How can a binder grip a site that mixes charged side chains, exposed backbone and only small patches of nonpolar surface? That is the problem posed by this HMA domain-containing protein from Alphaproteobacteria, whose sequence here may be just one domain. Polar groups shed water when they are covered, so a binder must offer them well-placed partners while also fitting the surface.

Target sequence: MSTVFDVEKMSCQNCVKHVTKAVQGVEPGAQVQVELSTGKVTVTPSPADPGAVAKAIQDAGYPAQVAG

Starting minibinder, 86 residues: NHQHQFQHMSERAQREIRELYRRADRLPPKFRNSFYDFAKDSFEMHRQEGLSDDQVIADMRHALDSRREVAAAEAGAKGAAAANNQ

Modelled complex:
Amino acid sequence: MSTVFDVEKMSCQNCVKHVTKAVQGVEPGAQVQVELSTGKVTVTPSPADPGAVAKAIQDAGYPAQVAG
Amino acid sequence: NHQHQFQHMSERAQREIRELYRRADRLPPKFRNSFYDFAKDSFEMHRQEGLSDDQVIADMRHALDSRREVAAAEAGAKGAAAANNQ
Repeated sequence: MSTVFDVEKMSCQNCVKHVTKAVQGVEPGAQVQVELSTGKVTVTPSPADPGAVAKAIQDAGYPAQVAG
Repeated sequence: NHQHQFQHMSERAQREIRELYRRADRLPPKFRNSFYDFAKDSFEMHRQEGLSDDQVIADMRHALDSRREVAAAEAGAKGAAAANNQ
């Protein structure tokens, strides 16, 4: 299963790199897929604590929420 | 301190980058440090991958705006409370 996050302000590949690193800091080994055109970040497998992942993305500098 | 990282860029780009650093210096430390890391990677991509001066500046400006938005949200958003009493 996967969890999707809505992440704002990602405009370039450098942004993707930094968001991916933030997610993997909480969930080592997670697969992270970023769709720049939609702002959706998909994390596989689903994190044990999606709120902690969203917080990590926010701390990296990107507005982020678990997708509803 | 940061100047060495973008000395290879045009003089106009260097002036714009210095302005962005001045704005970033007002961020809380975690977002300021995150911006510095982003900038470092952007300069490396300029050197190695041929990103233009304008693209680096645009990416950095956008990254700064994003960090300012998150920092404002953490601060509870509103300075409108009337702490000023007579």

All structures and binding outcomes here are computed, not measured.

The binder meets the target with its second and third helices. One part of the target's site includes Cys12, Asn14, Cys15, Lys17 and His18. Another runs from Lys55 to Ala60 at the end of a helix and on into the loop of Gly61, Tyr62 and Pro63, with Lys9 nearby. Each trial alters the current lead, the best design so far, and is judged against it.

## Trial 1: Asp37Glu

Q: Binder Asp37, in helix 2, only grazes target His18. Is Asp37Glu a predicted upgrade or downgrade for binding?

A: Neither; a sideways move. Glutamate carries the same charge one carbon farther out, yet still only brushes His18. The starting design remains the current lead.

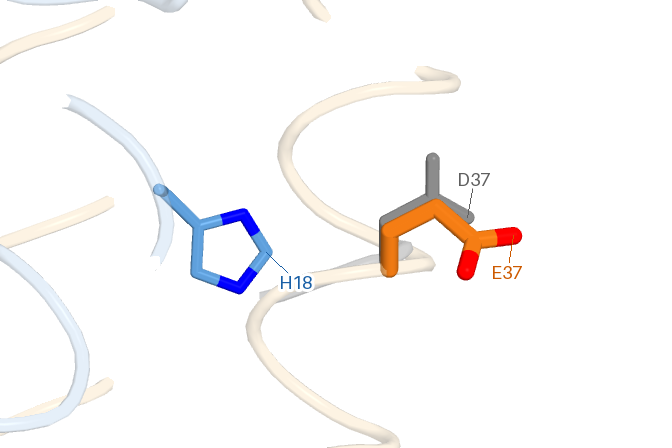
Asp37Glu beside target His18, with the old side chain gray, the new one orange and target residues blue. Each close-up shows one of several predicted models, with close polar atoms joined by dashes; a bond that most other predictions lack is treated as absent in the text.

## Trial 2: Ser42Glu

Q: Binder Ser42, in helix 2, hydrogen-bonds to target Asn14. Is complex formation favoured or disfavoured by Ser42Glu?

A: Favoured, in the prediction, and the swap is kept. Glu42 also bonds to Asn14, but its neighbours adjust. Binder Asp41 now rests against Asn14 and takes over from Phe38 in making a backbone hydrogen bond to it, while binder Met45 loses its packing there. The longer side chain may let the helix settle better around this asparagine.

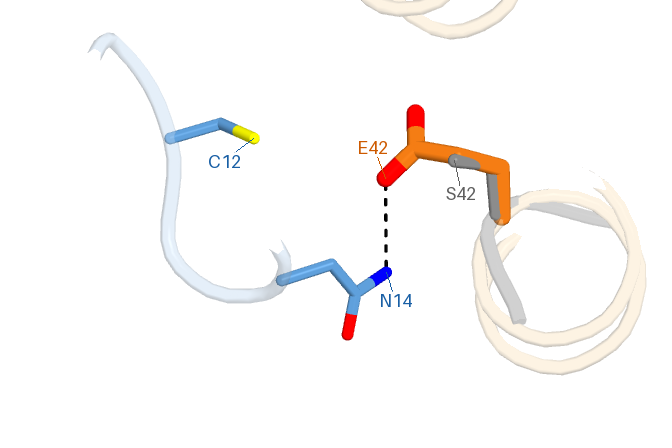
Ser42Glu with target Cys12 and Asn14.

## Trial 3: His62Tyr, Ser66Asp and Arg67Ser

Q: In binder helix 3, His62, Ser66 and Arg67 hydrogen-bond to the backbone of target Lys9, Gly61 and Ala60, respectively. What verdict would you give His62Tyr, Ser66Asp and Arg67Ser together?

A: Very unfavourable; predicted binding goes far down. The variant cannot be placed reliably on the target, so its contacts are unknown. Disrupted bonds to the target's backbone are a plausible cause, but this trial cannot single out a swap.

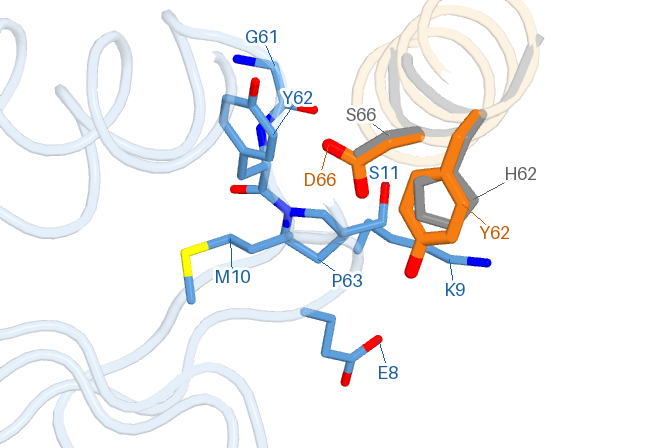
His62Tyr and Ser66Asp, laid onto the earlier design's pose, near target Lys9, Ser11 and Gly61.

## Trial 4: Glu42Asp

Q: Binder Glu42 hydrogen-bonds to target Asn14. In short, what is the expected effect of Glu42Asp?

A: It is expected to diminish binding, so Glu42 stays. Aspartate keeps both the charge and the hydrogen bond, but binder Phe38, Asp41 and Met45 return to their starting arrangement around Asn14. This suggests that glutamate's reach matters and that negative charge alone is not enough.

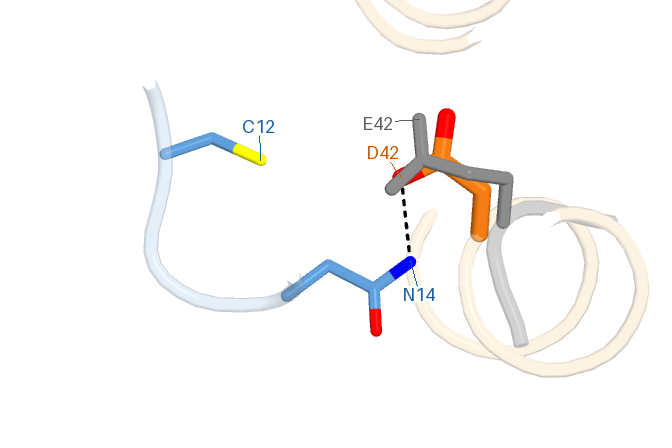
Glu42Asp with target Cys12 and Asn14.

## Trial 5: Asp37Glu

Q: With Glu42 in place, binder Asp37 still skims target His18. Does Asp37Glu weaken or strengthen binding?

A: Neither; predicted binding is steady. Glu37 hardly meets His18, and although binder Phe31 regains a starting contact with target Gly61, the current lead stands.

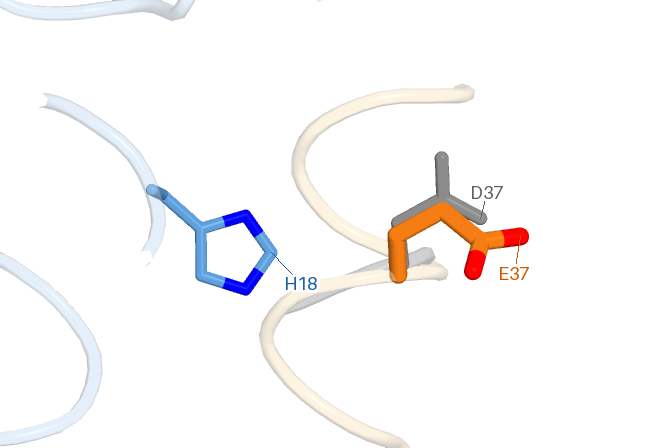
Asp37Glu next to target His18.

## Trial 6: Phe31Leu, Asp41Ala and Glu69Asp

Q: In helix 2, binder Phe31 lies against target Asp59, and binder Asp41 engages target Asn14, Lys17 and His18. In helix 3, binder Glu69 pairs with target Lys9 and touches Pro63. Are Phe31Leu, Asp41Ala and Glu69Asp bad news for binding?

A: Yes, predicted binding suffers badly. Leu31 still touches target Asp59, and Asp69 keeps the Lys9 salt bridge but loses Pro63. Ala41 gives up the salt bridge to Lys17 and the hydrogen bond to His18, and scarcely reaches Asn14. Losing that polar network is a likely contributor, though the swaps are not tested separately.

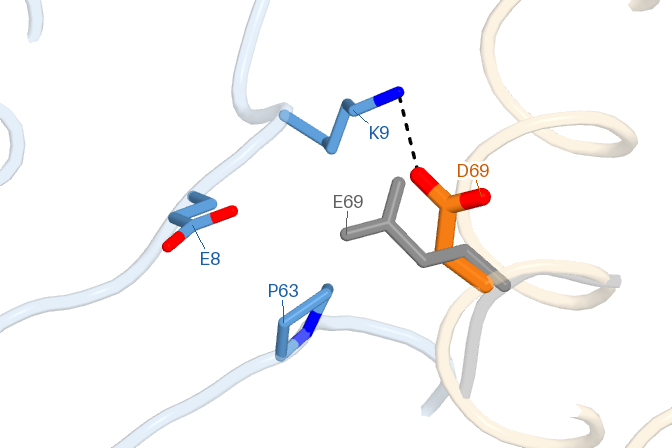
Glu69Asp with target Glu8, Lys9 and Pro63.

## Trial 7: His62Met

Q: Binder His62 touches target Lys9 and Ser11 and hydrogen-bonds to the Lys9 backbone. Is His62Met an upgrade or a downgrade?

A: A predicted upgrade, and it joins the current lead. Met62 retains only the packing against Lys9, while binder Asp65 gains a salt bridge to that lysine. Flexible, nonpolar methionine may suit the lysine's hydrocarbon stem while leaving its charged tip free to pair.

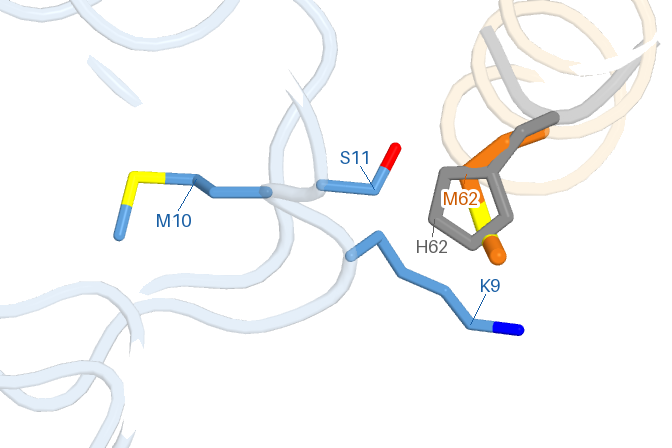
His62Met with target Lys9, Met10 and Ser11.

## Trial 8: Ser34Thr, Glu69Ile and Gly79Ala

Q: Binder Ser34, in helix 2, hydrogen-bonds to the backbone of target Ala60. In helix 3, binder Glu69 meets target Lys9 and Pro63 but lies near the like-charged Glu8, and binder Gly79 has no lasting contact. Do Ser34Thr, Glu69Ile and Gly79Ala favour or disfavour complex formation?

A: They are predicted to favour it, and all are carried forward. Thr34 trades the hydrogen bond for packing against Ala60. Ile69 stays on Pro63, shedding both the Lys9 salt bridge and the repulsion from Glu8, and binder Phe38 loses contact with target His18. Better nonpolar fit, less repulsion or alanine's preference for helices could each help, so the credit belongs to the set.

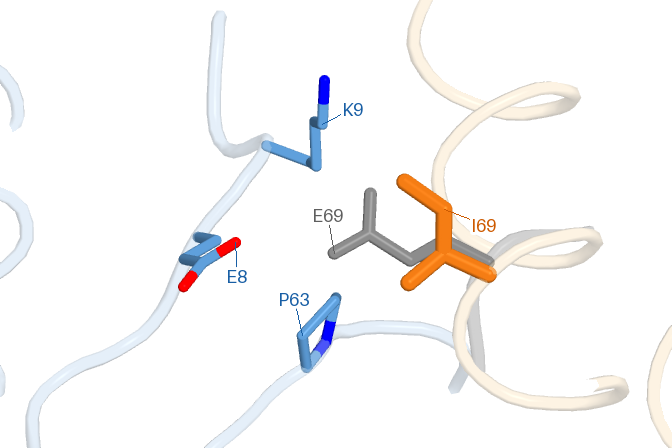
Glu69Ile with target Glu8, Lys9 and Pro63.

## Trial 9: Phe31Trp

Q: Binder Phe31 rests on target Asp59. What is the verdict on Phe31Trp?

A: Strongly unfavourable; computed binding drops sharply. Trp31 touches more of the target, spanning Gln58, Asp59 and Gly61. However, binder Glu74 loses its salt bridge to target Lys55, binder Val70 leaves Gln58, and binder Asp41 loses its backbone bond to target Asn14. The larger ring probably nudges both helices out of position.

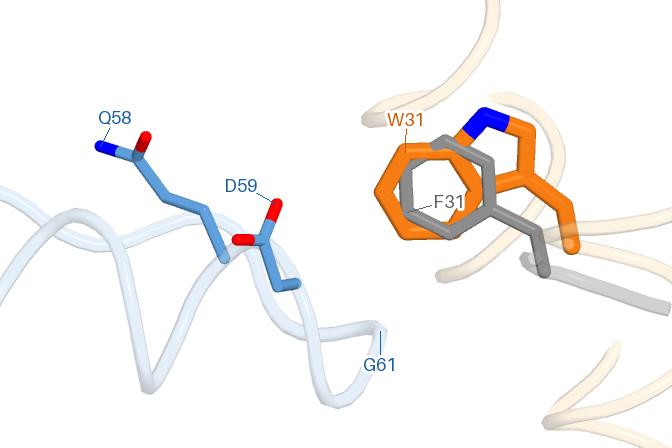
Phe31Trp with target Gln58, Asp59 and Gly61.

## Trial 10: Met45Gln

Q: Binder Met45, in helix 2, makes only glancing contact with target Asn14. Briefly, what should we expect from Met45Gln?

A: It is expected to have little effect on binding, and Met45 stays. Gln45 adds a hydrogen bond to Asn14, but at the rim of an interface such a bond may merely replace one with water.

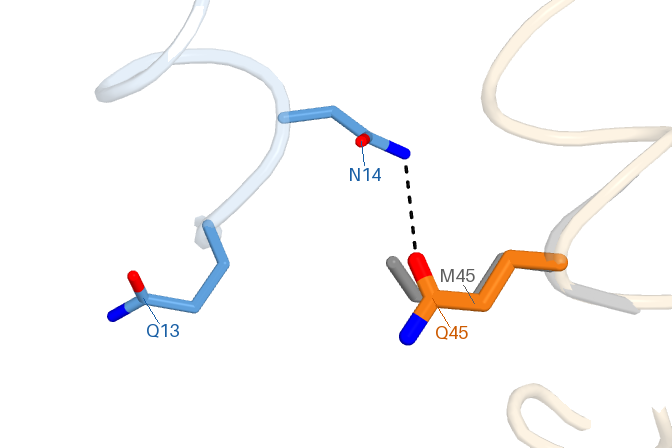
Met45Gln with target Gln13 and Asn14.

## Trial 11: Asp37Glu

Q: In the current lead, binder Asp37 remains just within reach of target His18. Does Asp37Glu weaken or strengthen binding here?

A: Neither; modelled binding holds steady, and Asp37 is retained. Glu37 makes the same marginal contact, suggesting that this position is too peripheral for the acid's length to matter.

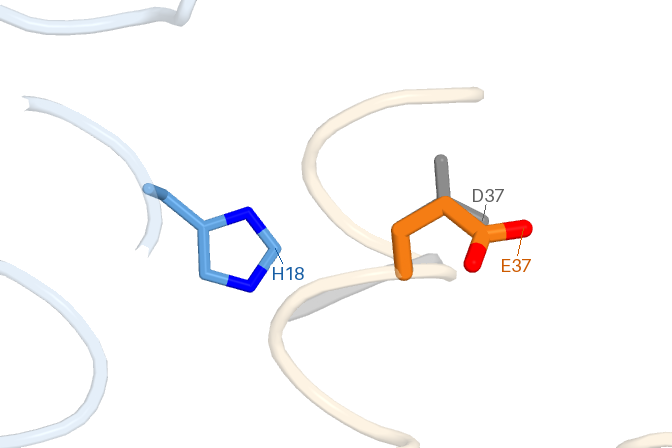
Asp37Glu alongside target His18.

## Trial 12: Ala39Gly

Q: Binder Ala39, in helix 2, has no consistent contact with the target. Frankly, is Ala39Gly bad news?

A: No, the prediction is neutral. Gly39 has no regular partner on the target either. Glycine can loosen a helix, but no such cost shows in this result. The current lead keeps alanine.

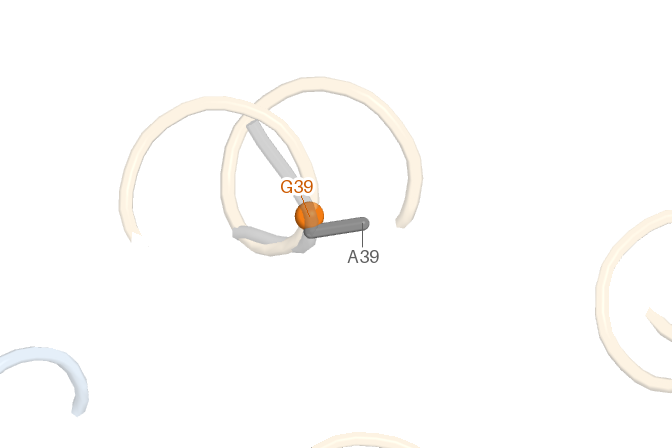
Ala39Gly, with no target residue near enough to be drawn.

## Trial 13: Glu74Trp

Q: Binder Glu74, in helix 3, forms a salt bridge with target Lys55 but also sits near the negative target Asp59. Is Glu74Trp an upgrade or a downgrade?

A: Neither; a predicted sideways move that is not adopted. Trp74 finds no stable contact. Binder Arg67 gains a hydrogen bond to target Tyr62, and binder Val70 exchanges target Gln58 for Gly61. Losing an attraction and a repulsion together, along with these adjustments, may roughly balance out.

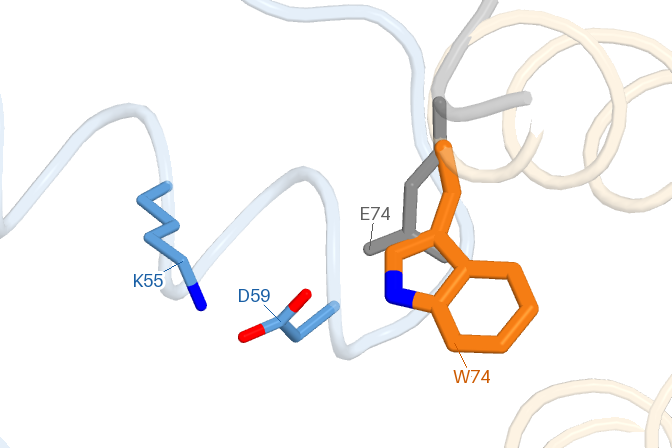
Glu74Trp with target Lys55 and Asp59.

## Trial 14: Arg12Tyr, Phe31Trp and Lys40Arg

Q: Binder Arg12 in helix 1 and Lys40 in helix 2 have no persistent target contacts, while Phe31 lies on target Asp59. Is complex formation favoured or disfavoured by Arg12Tyr, Phe31Trp and Lys40Arg?

A: Heavily disfavoured, according to the prediction. Tyr12 and Arg40 remain unengaged, and Trp31 sits on target Gly61 instead of Asp59. The binder again loses its salt bridge to target Lys55 and Val70's contact with target Gln58. Tryptophan is the likely cause, since it does similar damage alone in trial 9.

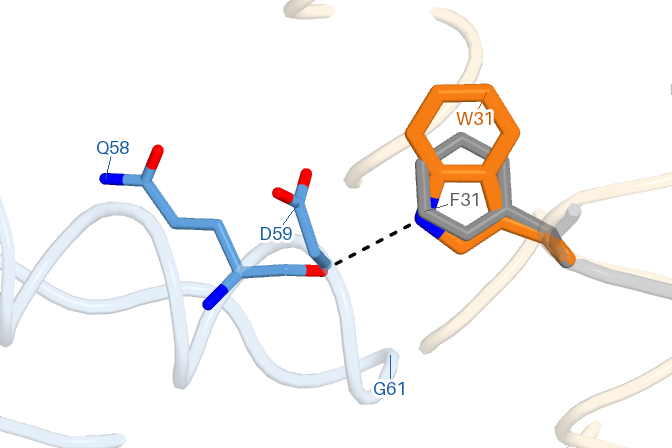
Phe31Trp near target Gln58, Asp59 and Gly61.

## Trial 15: Arg67Asn

Q: Binder Arg67 hydrogen-bonds to the backbone of target Ala60 and lies against Gly61. What verdict does Arg67Asn earn?

A: Very unfavourable; predicted binding falls steeply, and no dependable bound arrangement emerges. The end of a helix exposes backbone carbonyls, which suit a positive hydrogen-bond donor. Asparagine is neutral and probably too short to serve at Ala60.

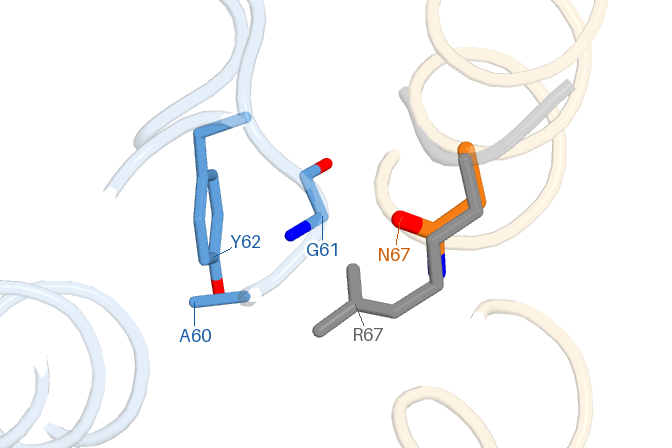
Arg67Asn, laid onto the earlier design's pose, with target Ala60, Gly61 and Tyr62.

## Trial 16: Arg67Lys

Q: The current lead still has Arg67 against target Ala60 and Gly61. What is the expected effect of Arg67Lys?

A: It is expected to diminish binding, though less than asparagine does. Lys67 preserves both contacts, so these alone do not explain the loss. Across the interface, the backbone bond to target Asn14 passes from binder Asp41 back to Phe38. Arginine's broad, flat guanidinium group may hold a geometry that lysine cannot.

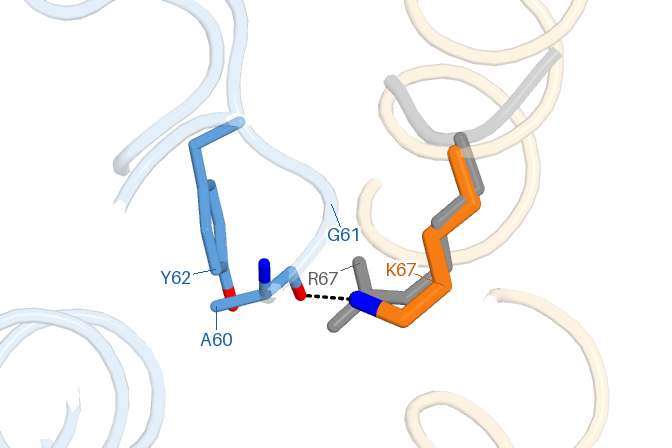
Arg67Lys with target Ala60, Gly61 and Tyr62.

## Trial 17: Asp59Ile

Q: The binder's own Asp59, in helix 3, sits against target Cys12. Does Asp59Ile weaken or strengthen binding?

A: It greatly weakens predicted binding, and the variant has no trustworthy placement from which to read contacts. A nonpolar residue might seem a good neighbour for cysteine, but branched isoleucine may crowd this loop or remove a useful polar group.

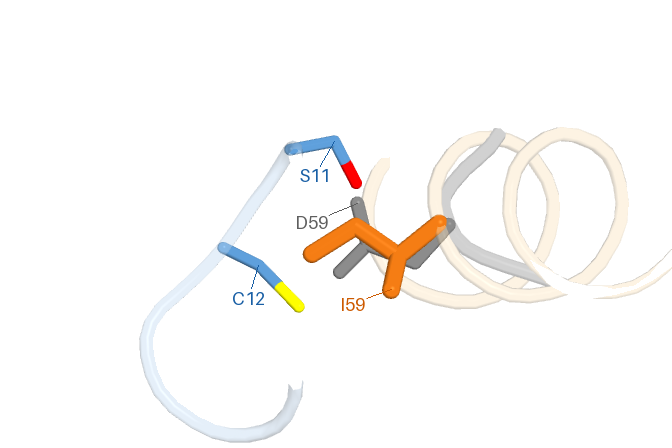
Binder Asp59Ile, laid onto the earlier design's pose, with target Ser11 and Cys12.

## Trial 18: Ile69Met

Q: Binder Ile69 leans on target Pro63. Honestly, is Ile69Met bad news for binding?

A: No, it is neutral news in the prediction. Met69 keeps Pro63 and also reaches target Lys9, with no clear benefit. Either nonpolar side chain seems adequate against the proline ring, and Ile69 stays.

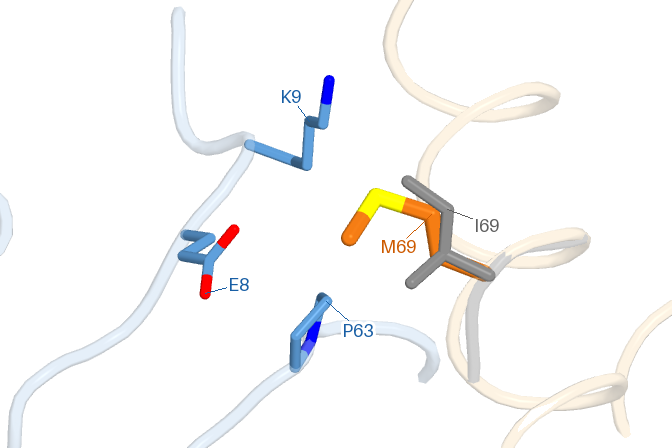
Ile69Met with target Glu8, Lys9 and Pro63.

## Trial 19: Glu42Ala

Q: Binder Glu42 holds its hydrogen bond to target Asn14. Is Glu42Ala an upgrade or a downgrade?

A: A predicted downgrade. Ala42 scarcely reaches Asn14, and the backbone bond to that residue moves from binder Asp41 to Phe38. Serine, aspartate and alanine all share this arrangement and all trail glutamate, which suggests that the position needs length as well as polarity.

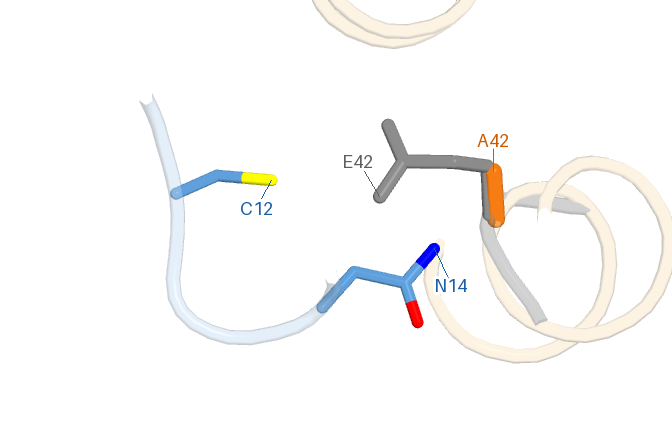
Glu42Ala with target Cys12 and Asn14.

## What this target wants

The best design overall comes from trial 8 and carries Ser34Thr, Ser42Glu, His62Met, Glu69Ile and Gly79Ala. It is predicted to bind far better than the start, and its interface is modelled with confidence.

Final sequence: NHQHQFQHMSERAQREIRELYRRADRLPPKFRNTFYDFAKDEFEMHRQEGLSDDQVIADMRMALDSRRIVAAAEAGAKAAAAANNQ

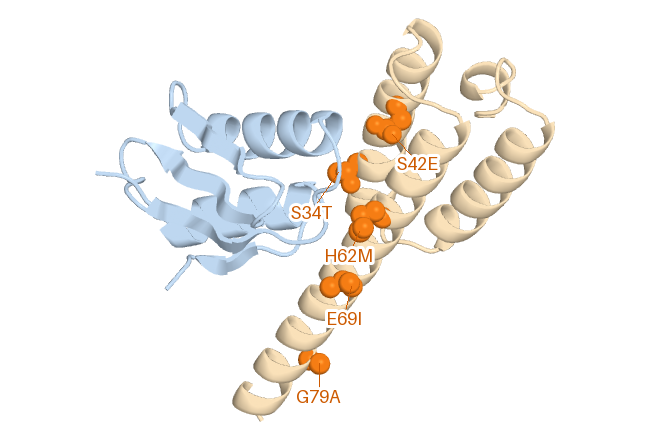
The whole final complex, with the target pale blue, the binder pale orange and side chains that differ from the start as orange spheres.

On binder helix 2, the predictions favour glutamate at 42 to reach target Asn14. Beside it, Asp41 links target Asn14, Lys17 and His18, and Phe38, never swapped, covers target Cys12 and Cys15. Phenylalanine suits position 31 against target Asp59, and Thr34, introduced only in a group, rests on target Ala60.

On helix 3, they favour arginine at 67 for the backbone of target Ala60, aspartate at 59 beside target Cys12, and methionine at 62 against target Lys9, with binder Asp65 supplying the opposite charge. Binder Ser66 bonds to the backbone of target Gly61, while isoleucine or methionine at 69 joins Val70 in covering target Pro63.

The predictions argue against tryptophan at binder position 31, isoleucine at 59, shorter side chains at 42 and replacing Arg67, even with lysine. The swaps tried at 37, 39, 45 and 74 make little difference. Extra contacts alone do not ensure better predicted binding; this site appears to reward side chains whose length and shape let both helices sit well at once.